Interviewer: The surface this nanobody covers is a patch of strands and loops, mixing hydrophobic, polar and acidic side chains, on a DUF11 domain-containing protein from Clostridioides difficile.

The target sequence is: VSQTAIGTIINTATVSSTTPDPNPDNNTSTSEIDISSSADISVVKRSNQIVVVPGDVLDYTIEVRNAGPSTAQNVTLTDNIPASILSPEYSIDNGVTFQPWNGSLSIGTLDAGEIRNIIIRGIVSQTAIGTIINTATVSSTTPDPNPDNNTSTSEIDISSSADISVIKLA

The starting nanobody is: QVQLQESGGGLVQAGGSLRLSCAASGSTSNITKMGWYRQAPGKQRELVAVISEEQTYLADSVKGRFTISRDNAKNTVYLQMDSLRPEDTAVYYCNARETGYPYKSYWGQGTQVTVSS

Folding the sequences together gives this model.
């Protein structure tokens, strides 16, 4: 299956196969093959920090992936950073450079099988309490029949001390 | 979806030990973080311990006395409580959290821990 198109001899059930053709002859023939673009864009948002204290730098790693089969066009990452995280900024070069985060990032085109990694970081507010819940959403103008995987939420507890032990769980 | 079963609470003398267990059942494949919280009468619920795949956290008030651990095969988290003090008296709640969409947080019913002087 091509990255730019789907031969619908497979007839993708979620997008092109549910768009009935008003031509009545289409109902009884296999001579018409629908070709449509379909991508499966997903996002996973993670942090290695399970607890933070006010004043910590908090890092998120965001992985945007297109499982295909088609190329995804106009991919956009949106993340409304909670107010408890100050001065948010992002990196698209694995933390080498950072720019201010303003709520969204145009990723552009994402080929089938391609992964794009984004880091978002900020400073935990001195007034932050409880839990920091931060949700990232990805979208595309290419149809995506699997919307359940285009939103990801990270949750991090806030405490007065972050003496965290690293262990390998068996 | 996810059910949490706590056990191991009870009455103990100061200086004694208890081991709390929290078994998660149901659709547990997306649980990424489990923890223990406690609430004493007239006080706010407070974080005691959290465990994820690679990290643990213990609150300052229990560090050195409590240990959190996980049995991945049983989806069970344990809180080992040593050198118990009367101020550890509280209802202890297990919590489990899913990443995925939407975000979900599950709470146990709570287990009473009472430490007598």
């Amino acid at each position: 299956v091509s990255q730019t198109a789907i031969g619908t001899i497979i007839n993708t059930a979620t997008v092109s196969s549910t768009t009935p053709d008003p031509n009545p002859d289409n109902n009884t023939s296999t001579s018409e093959i629908d070709i449509s673009s379909s991508a499966d864009i997903s996002v996973v948002k993670r942090s290695n920090q399970i607890v933070v204290v006010p004043g910590d730098v908090l890092d998120y790693t965001i992985e945007v992936r297109n499982a295909g089969p088609s190329t995804a066009q106009n991919v956009t990452l949106t993340d409304n950073i909670p107010a408890s995280i100050l001065s948010p900024e992002y990196s698209i070069d694995n933390g080498v450079t950072f720019q201010p985060w303003n709520g969204s990032l145009s990723i552009g085109t994402l080929d089938a099988g391609e992964i794009r990694n984004i880091i978002i970081r900020g400073i935990v507010s001195q007034t932050a309490i409880g839990t920091i819940i931060n949700t990232a959403t990805v979208s595309s103008t290419t149809p995506d029949p699997n919307p359940d995987n285009n939103t990801s939420t990270s949750e991090i507890d806030i405490s007065s001390s972050a003496d965290i032990s690293v262990i390998k769980l068996a | 979806q996810v059910q949490l079963q706590e056990s191991g609470g009870g009455l103990v003398q100061a200086g004694g030990s208890l081991r709390l267990s929290c078994a998660a059942s149901g659709s547990t494949s997306n649980i990424t973080k489990m923890g223990w919280y406690r609430q004493a009468p007239g006080k706010q619920r407070e974080l005691v311990a959290v465990i994820s795949e690679e990290q643990t956290y213990l609150a300052d008030s229990v560090k050195g006395r409590f240990t959190i651990s996980r049995d991945n095969a049983k989806n069970t988290v344990y809180l080992q409580m040593d050198s118990l003090r009367p101020e550890d008296t509280a209802v202890y709640y297990c919590n489990a959290r899913e990443t995925g969409y939407p975000y979900k947080s599950y709470w146990g019913q709570g287990t009473q821990v009472t430490v007598s002087s």

How should we read what follows?

Designer: Every structure and outcome is a computed prediction, with no assay behind it. Numbering runs sequentially along each chain, without an antibody scheme. Swaps are always in the binder, and each candidate is built on and compared with the best design so far.

Interviewer: What comes of T56L in CDR2 with Y101R in CDR3?

Designer: The modelled interface improves, and both swaps stay. Thr56 only grazes the target, whereas Leu56 lies against target Ile167 and Leu169 and forms a backbone-to-backbone hydrogen bond with Ile167. Arg101 touches target Thr151, as the tyrosine does. Leucine plausibly suits its hydrophobic neighbors, but neither swap is tested alone.

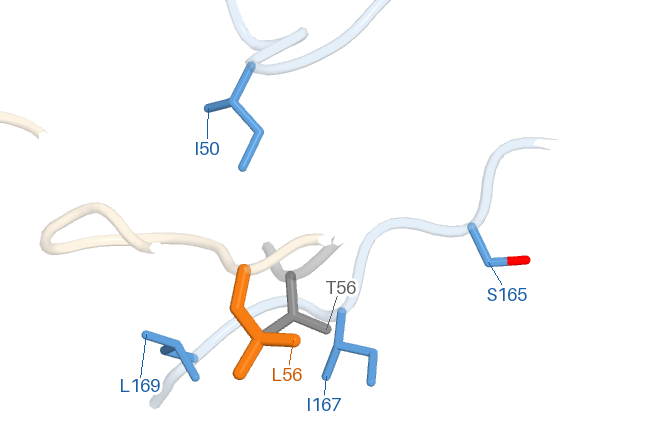
T56L near target Ile167 and Leu169, with the old side chain gray, the new one orange and target residues blue. Each close-up shows one of several predicted models, with close polar atoms joined by dashes; a bond that most other predictions lack is treated as absent in the text.

Interviewer: And T99R, in CDR3?

Designer: It is predicted to be strongly deleterious. Thr99 brushes target Thr153 and Glu155; with arginine, the binder has no reliable placement. A positive charge near glutamate looks attractive, but this long side chain may not fit.

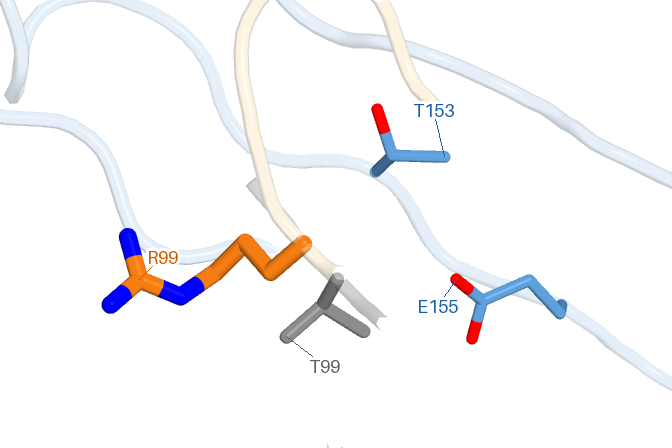
T99R beside target Thr153 and Glu155.

Interviewer: How does E54D in CDR2 fare with Y103V in CDR3?

Designer: The pair is computed to be unfavorable, and the pose becomes uncertain. Glu54 pairs backbones with target Leu169, while Tyr103 covers target Ile133, Thr153 and Glu155. Valine probably cannot span that surface, though the aspartate may also contribute.

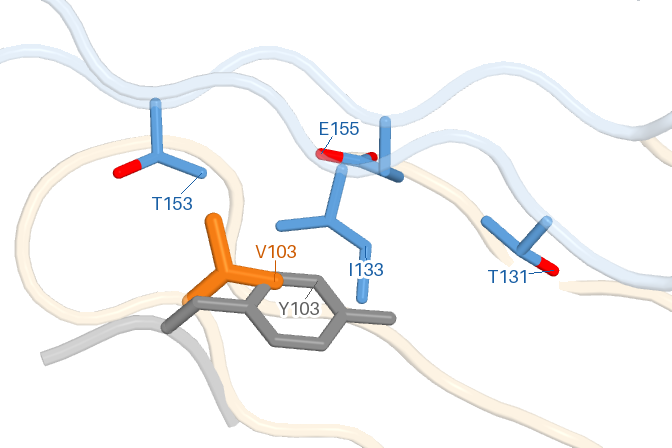
Y103V, overlaid on the earlier pose, with target Ile133, Thr153 and Glu155.

Interviewer: What about E98I and G100R, both in CDR3?

Designer: The modelled interface deteriorates sharply, leaving no dependable pose. Glu98 has no lasting target contact, and Gly100 just skims target Thr153. Arginine might crowd that spot, or either swap might reshape the loop.

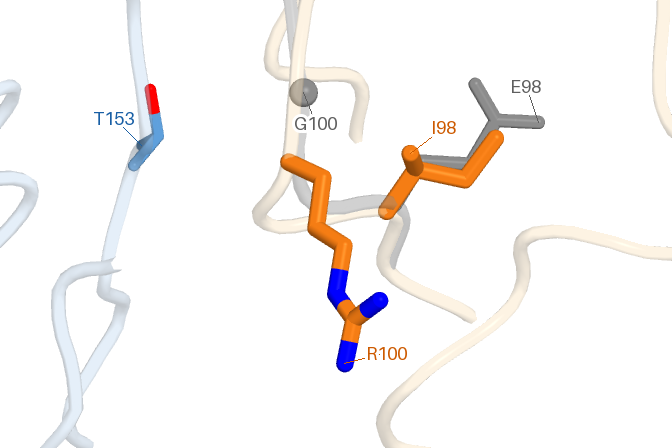
G100R and E98I, overlaid on the earlier pose, near target Thr153.

Interviewer: Suppose T32S in CDR1 accompanies G100Q?

Designer: That is computed to be highly unfavorable. Thr32 makes no consistent target contact, yet the binder loses its defined position. Both candidates that replace Gly100 suffer, suggesting a need for its small size or flexibility, though each carries another swap.

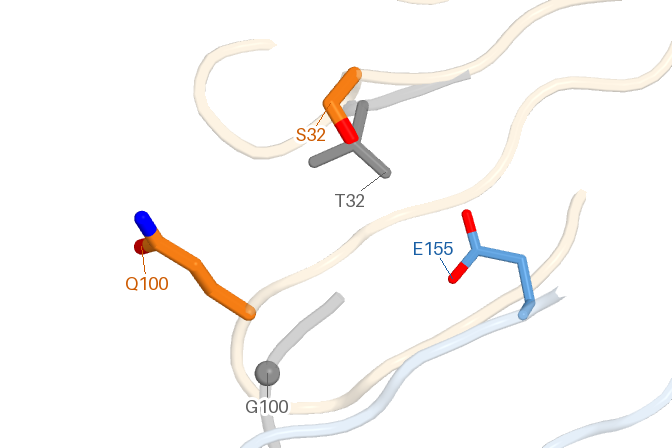
G100Q and T32S, overlaid on the earlier pose, with target Glu155.

Interviewer: What does R97Q do in CDR3?

Designer: The swap is predicted to be severely deleterious. Arg97 rests against target Glu155 and forms a salt bridge with Asp157. With the shorter, neutral glutamine, no clear pose emerges, so this acidic strand appears to need arginine's charge or reach.

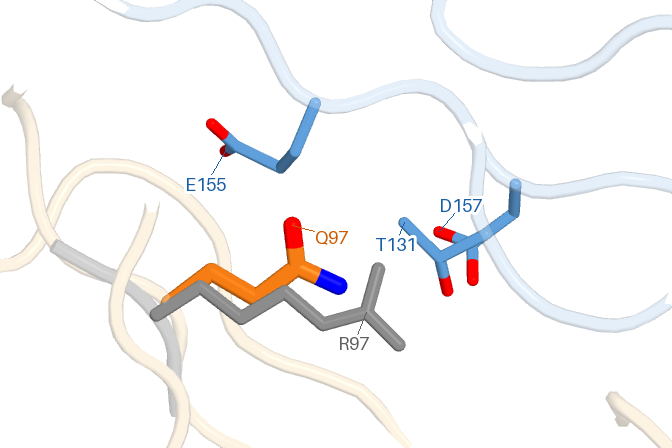
R97Q, overlaid on the earlier pose, facing target Glu155 and Asp157.

Interviewer: And T99D?

Designer: It is predicted to be beneficial and is carried forward. In place of threonine's glancing contacts, Asp99 meets target Ser154 and hydrogen-bonds to the backbone of Glu155. Binder Tyr103 gains a hydrogen bond to Glu155 but leaves target Ile133, and binder Lys33 loses its salt bridge with Asp157. A short acceptor engaging the backbone seems to outweigh those losses and the like charge of Glu155.

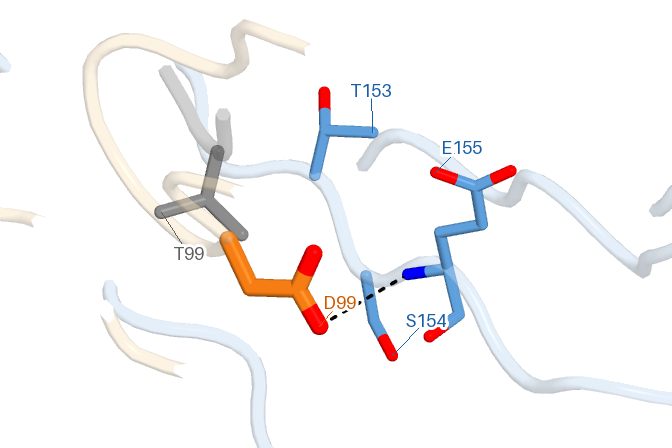
T99D alongside target Thr153, Ser154 and Glu155.

Interviewer: How does Y103W compare?

Designer: It is predicted to be neutral, so tyrosine stays. Trp103 keeps contact with target Thr153 and Glu155 and reaches Ile133, but gives up the hydrogen bond to Glu155. Binder Asp60, in the framework, also loses its bond to target Ser161. Broader coverage may offset the missing bonds.

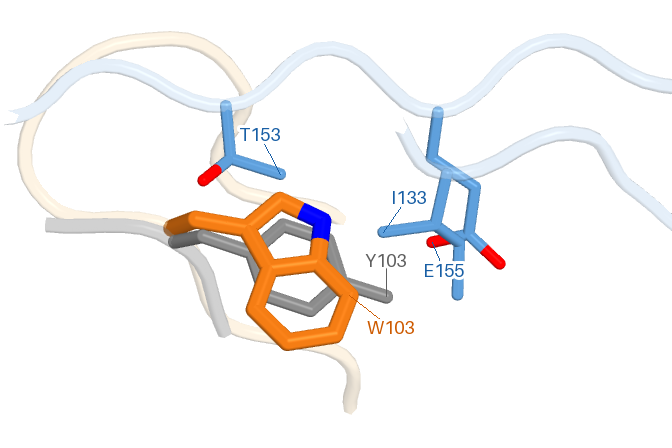
Y103W against target Ile133, Thr153 and Glu155.

Interviewer: What happens with R101K?

Designer: The modelled interface is about as good as before, and arginine remains. Arg101 now touches target Asn149 and hydrogen-bonds to its backbone. Lysine keeps only the touch, suggesting that this bond adds little.

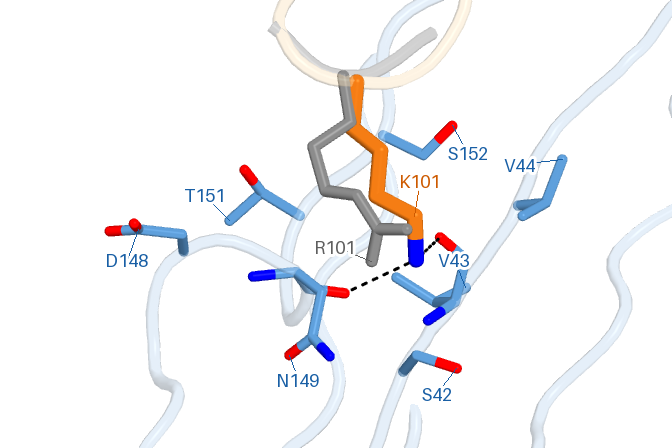
R101K near target Asp148, Asn149 and Thr151.

Interviewer: What of E53S with Y57L, both in CDR2?

Designer: Together they are computed to be very unfavorable, with no trustworthy pose. Glu53 has only a faint contact with target Leu169, but Tyr57 sits against target Val51 and Ile164 and hydrogen-bonds to Ser159. Leucine lacks both ring and hydroxyl, making it the likelier cause, although it is not isolated.

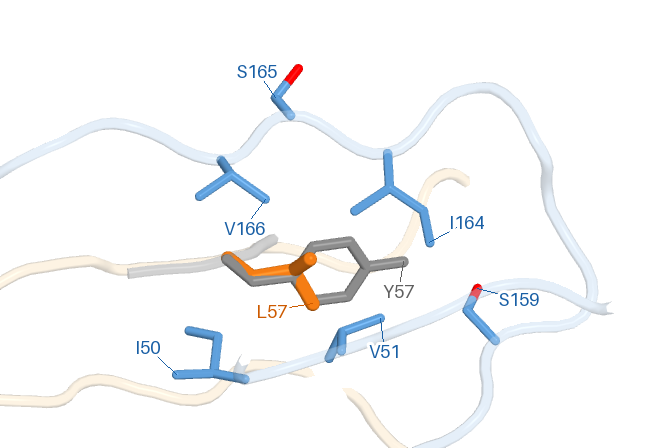
Y57L among target Val51, Ser159 and Ile164.

Interviewer: And Y103N?

Designer: The modelled interface deteriorates greatly, and the placement becomes unreliable. Tyr103 lies over target Thr153 and Glu155, bonding to the latter. Asparagine can hydrogen-bond too, but is much smaller. Since tryptophan holds up without that bond, the broad aromatic face probably matters most.

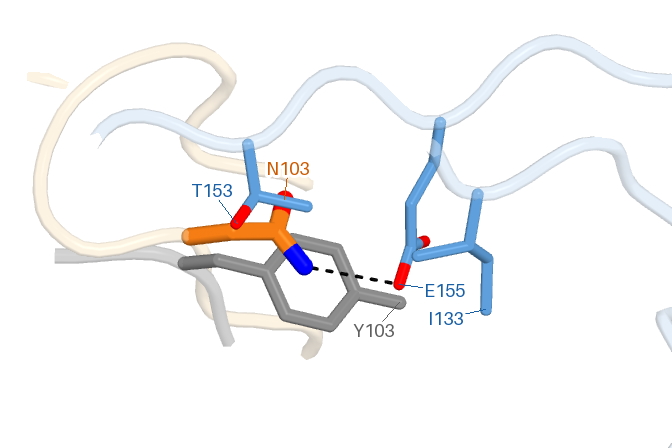
Y103N beside target Ile133, Thr153 and Glu155.

Interviewer: What if D99N joins Y103N?

Designer: This candidate is also computed to be strongly unfavorable and has no settled pose. Asn99 removes the like charge beside target Glu155, but does not make up for losing the ring. Because Y103N is so costly alone, we learn little about position 99.

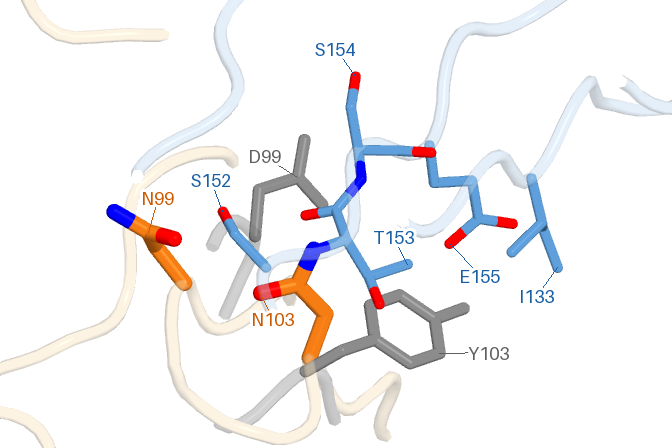
D99N and Y103N, overlaid on the earlier pose, along target Thr153, Ser154 and Glu155.

Interviewer: Where does R101H lead?

Designer: The modelled interface improves greatly, making this the best design so far. Arginine engages only target Asn149. His101 contacts target Asp148, Asn149 and Thr151, hydrogen-bonding to the backbones of Asp148 and Thr151 and to the Thr151 side chain. A compact ring that can donate and accept hydrogen bonds seems to fit this polar corner better than a long, flexible chain.

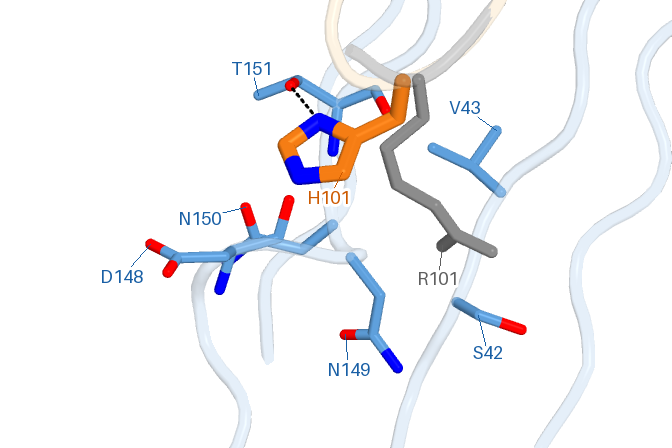
R101H with target Asp148, Asn149 and Thr151.

Interviewer: How about K33M in CDR1 with P102I in CDR3?

Designer: The pair is computed to be favorable, and both are kept. Lys33 hydrogen-bonds to the backbone of target Glu155, whereas Met33 makes a hydrophobic contact with target Ile50. Neither proline nor isoleucine at 102 steadily touches the target. Binder Arg97 gains a bond to the Glu155 backbone, and Asp99 draws against Glu155. His101 acquires a bond to the backbone of target Val43 while giving up Asp148 and the bond to the Thr151 side chain. The gain could come from methionine, an adjusted loop, or both.

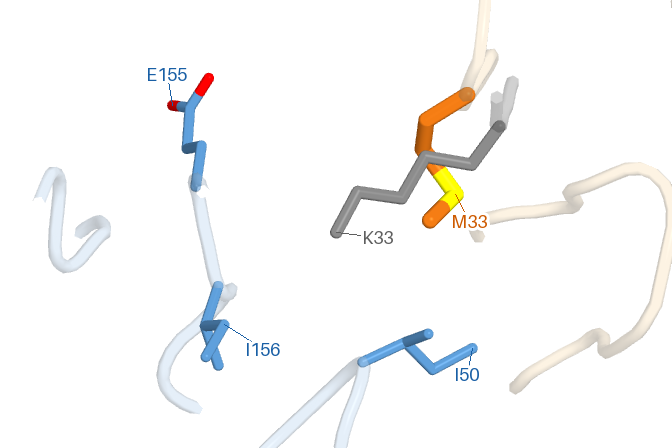
K33M near target Ile50, Glu155 and Ile156.

Interviewer: What follows from Y57N in CDR2 with R97T in CDR3?

Designer: They are predicted to be heavily deleterious, and no convincing pose remains. Tyr57 contacts target Val51, Ile164 and Val166 and bonds to Ser159, while Arg97 forms salt bridges with target Glu155 and Asp157. Small neutral replacements are unlikely to do either job, but their separate costs are unknown.

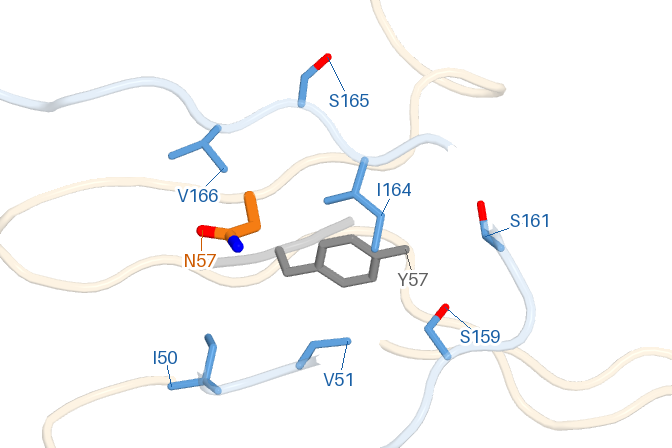
Y57N among target Val51, Ser159, Ile164 and Val166.

Interviewer: And H101Y?

Designer: With the starting tyrosine restored, the modelled interface deteriorates substantially. Tyr101 touches target Val44 and Asn149 and keeps the hydrogen bond from its own backbone to Thr151. However, histidine's bonds to the backbones of target Val43 and Thr151 disappear, as does binder Arg97's to the Glu155 backbone. A ring alone seems insufficient here; histidine's size and nitrogens likely matter.

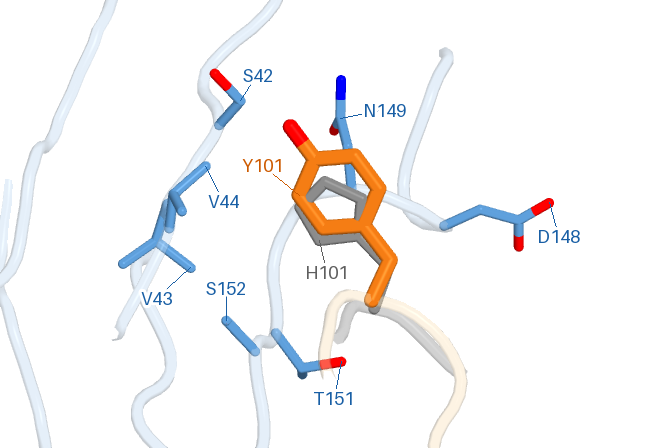
H101Y near target Val43, Val44, Asn149 and Thr151.

Interviewer: Which design is best overall?

Designer: The one carrying K33M, T56L, T99D, Y101H and P102I relative to the start. Its modelled interface is much improved and confidently placed.

Its sequence is: QVQLQESGGGLVQAGGSLRLSCAASGSTSNITMMGWYRQAPGKQRELVAVISEEQLYLADSVKGRFTISRDNAKNTVYLQMDSLRPEDTAVYYCNAREDGHIYKSYWGQGTQVTVSS

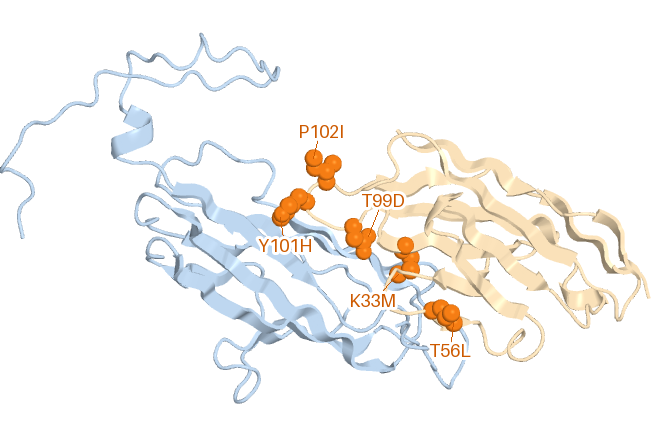
The whole final complex, with the target pale blue, the binder pale orange and side chains that differ from the start as orange spheres.

Interviewer: So what does this target want from a binder?

Designer: Along the target strand from Thr151 to Asp157, the predictions favor Arg97 for the acidic side chains, a short acceptor such as Asp99 for the backbone, histidine at 101, and a large aromatic at 103. Gly100, whose backbone pairs with target Thr153 in the final model, looks worth preserving.

For the target's hydrophobic residues, they favor Met33 against Ile50, Leu56 against Ile167 and Leu169, and Tyr57 against Val51, Ile164 and Val166, though that evidence comes from paired swaps. In the model, framework Tyr37 and Asp60 add hydrogen bonds to target Asp157 and Ser161.

The predictions argue against shortening and neutralizing Arg97, shrinking the aromatics at 57 and 103, adding bulk at 100, or putting arginine at 99 simply because the target nearby is acidic.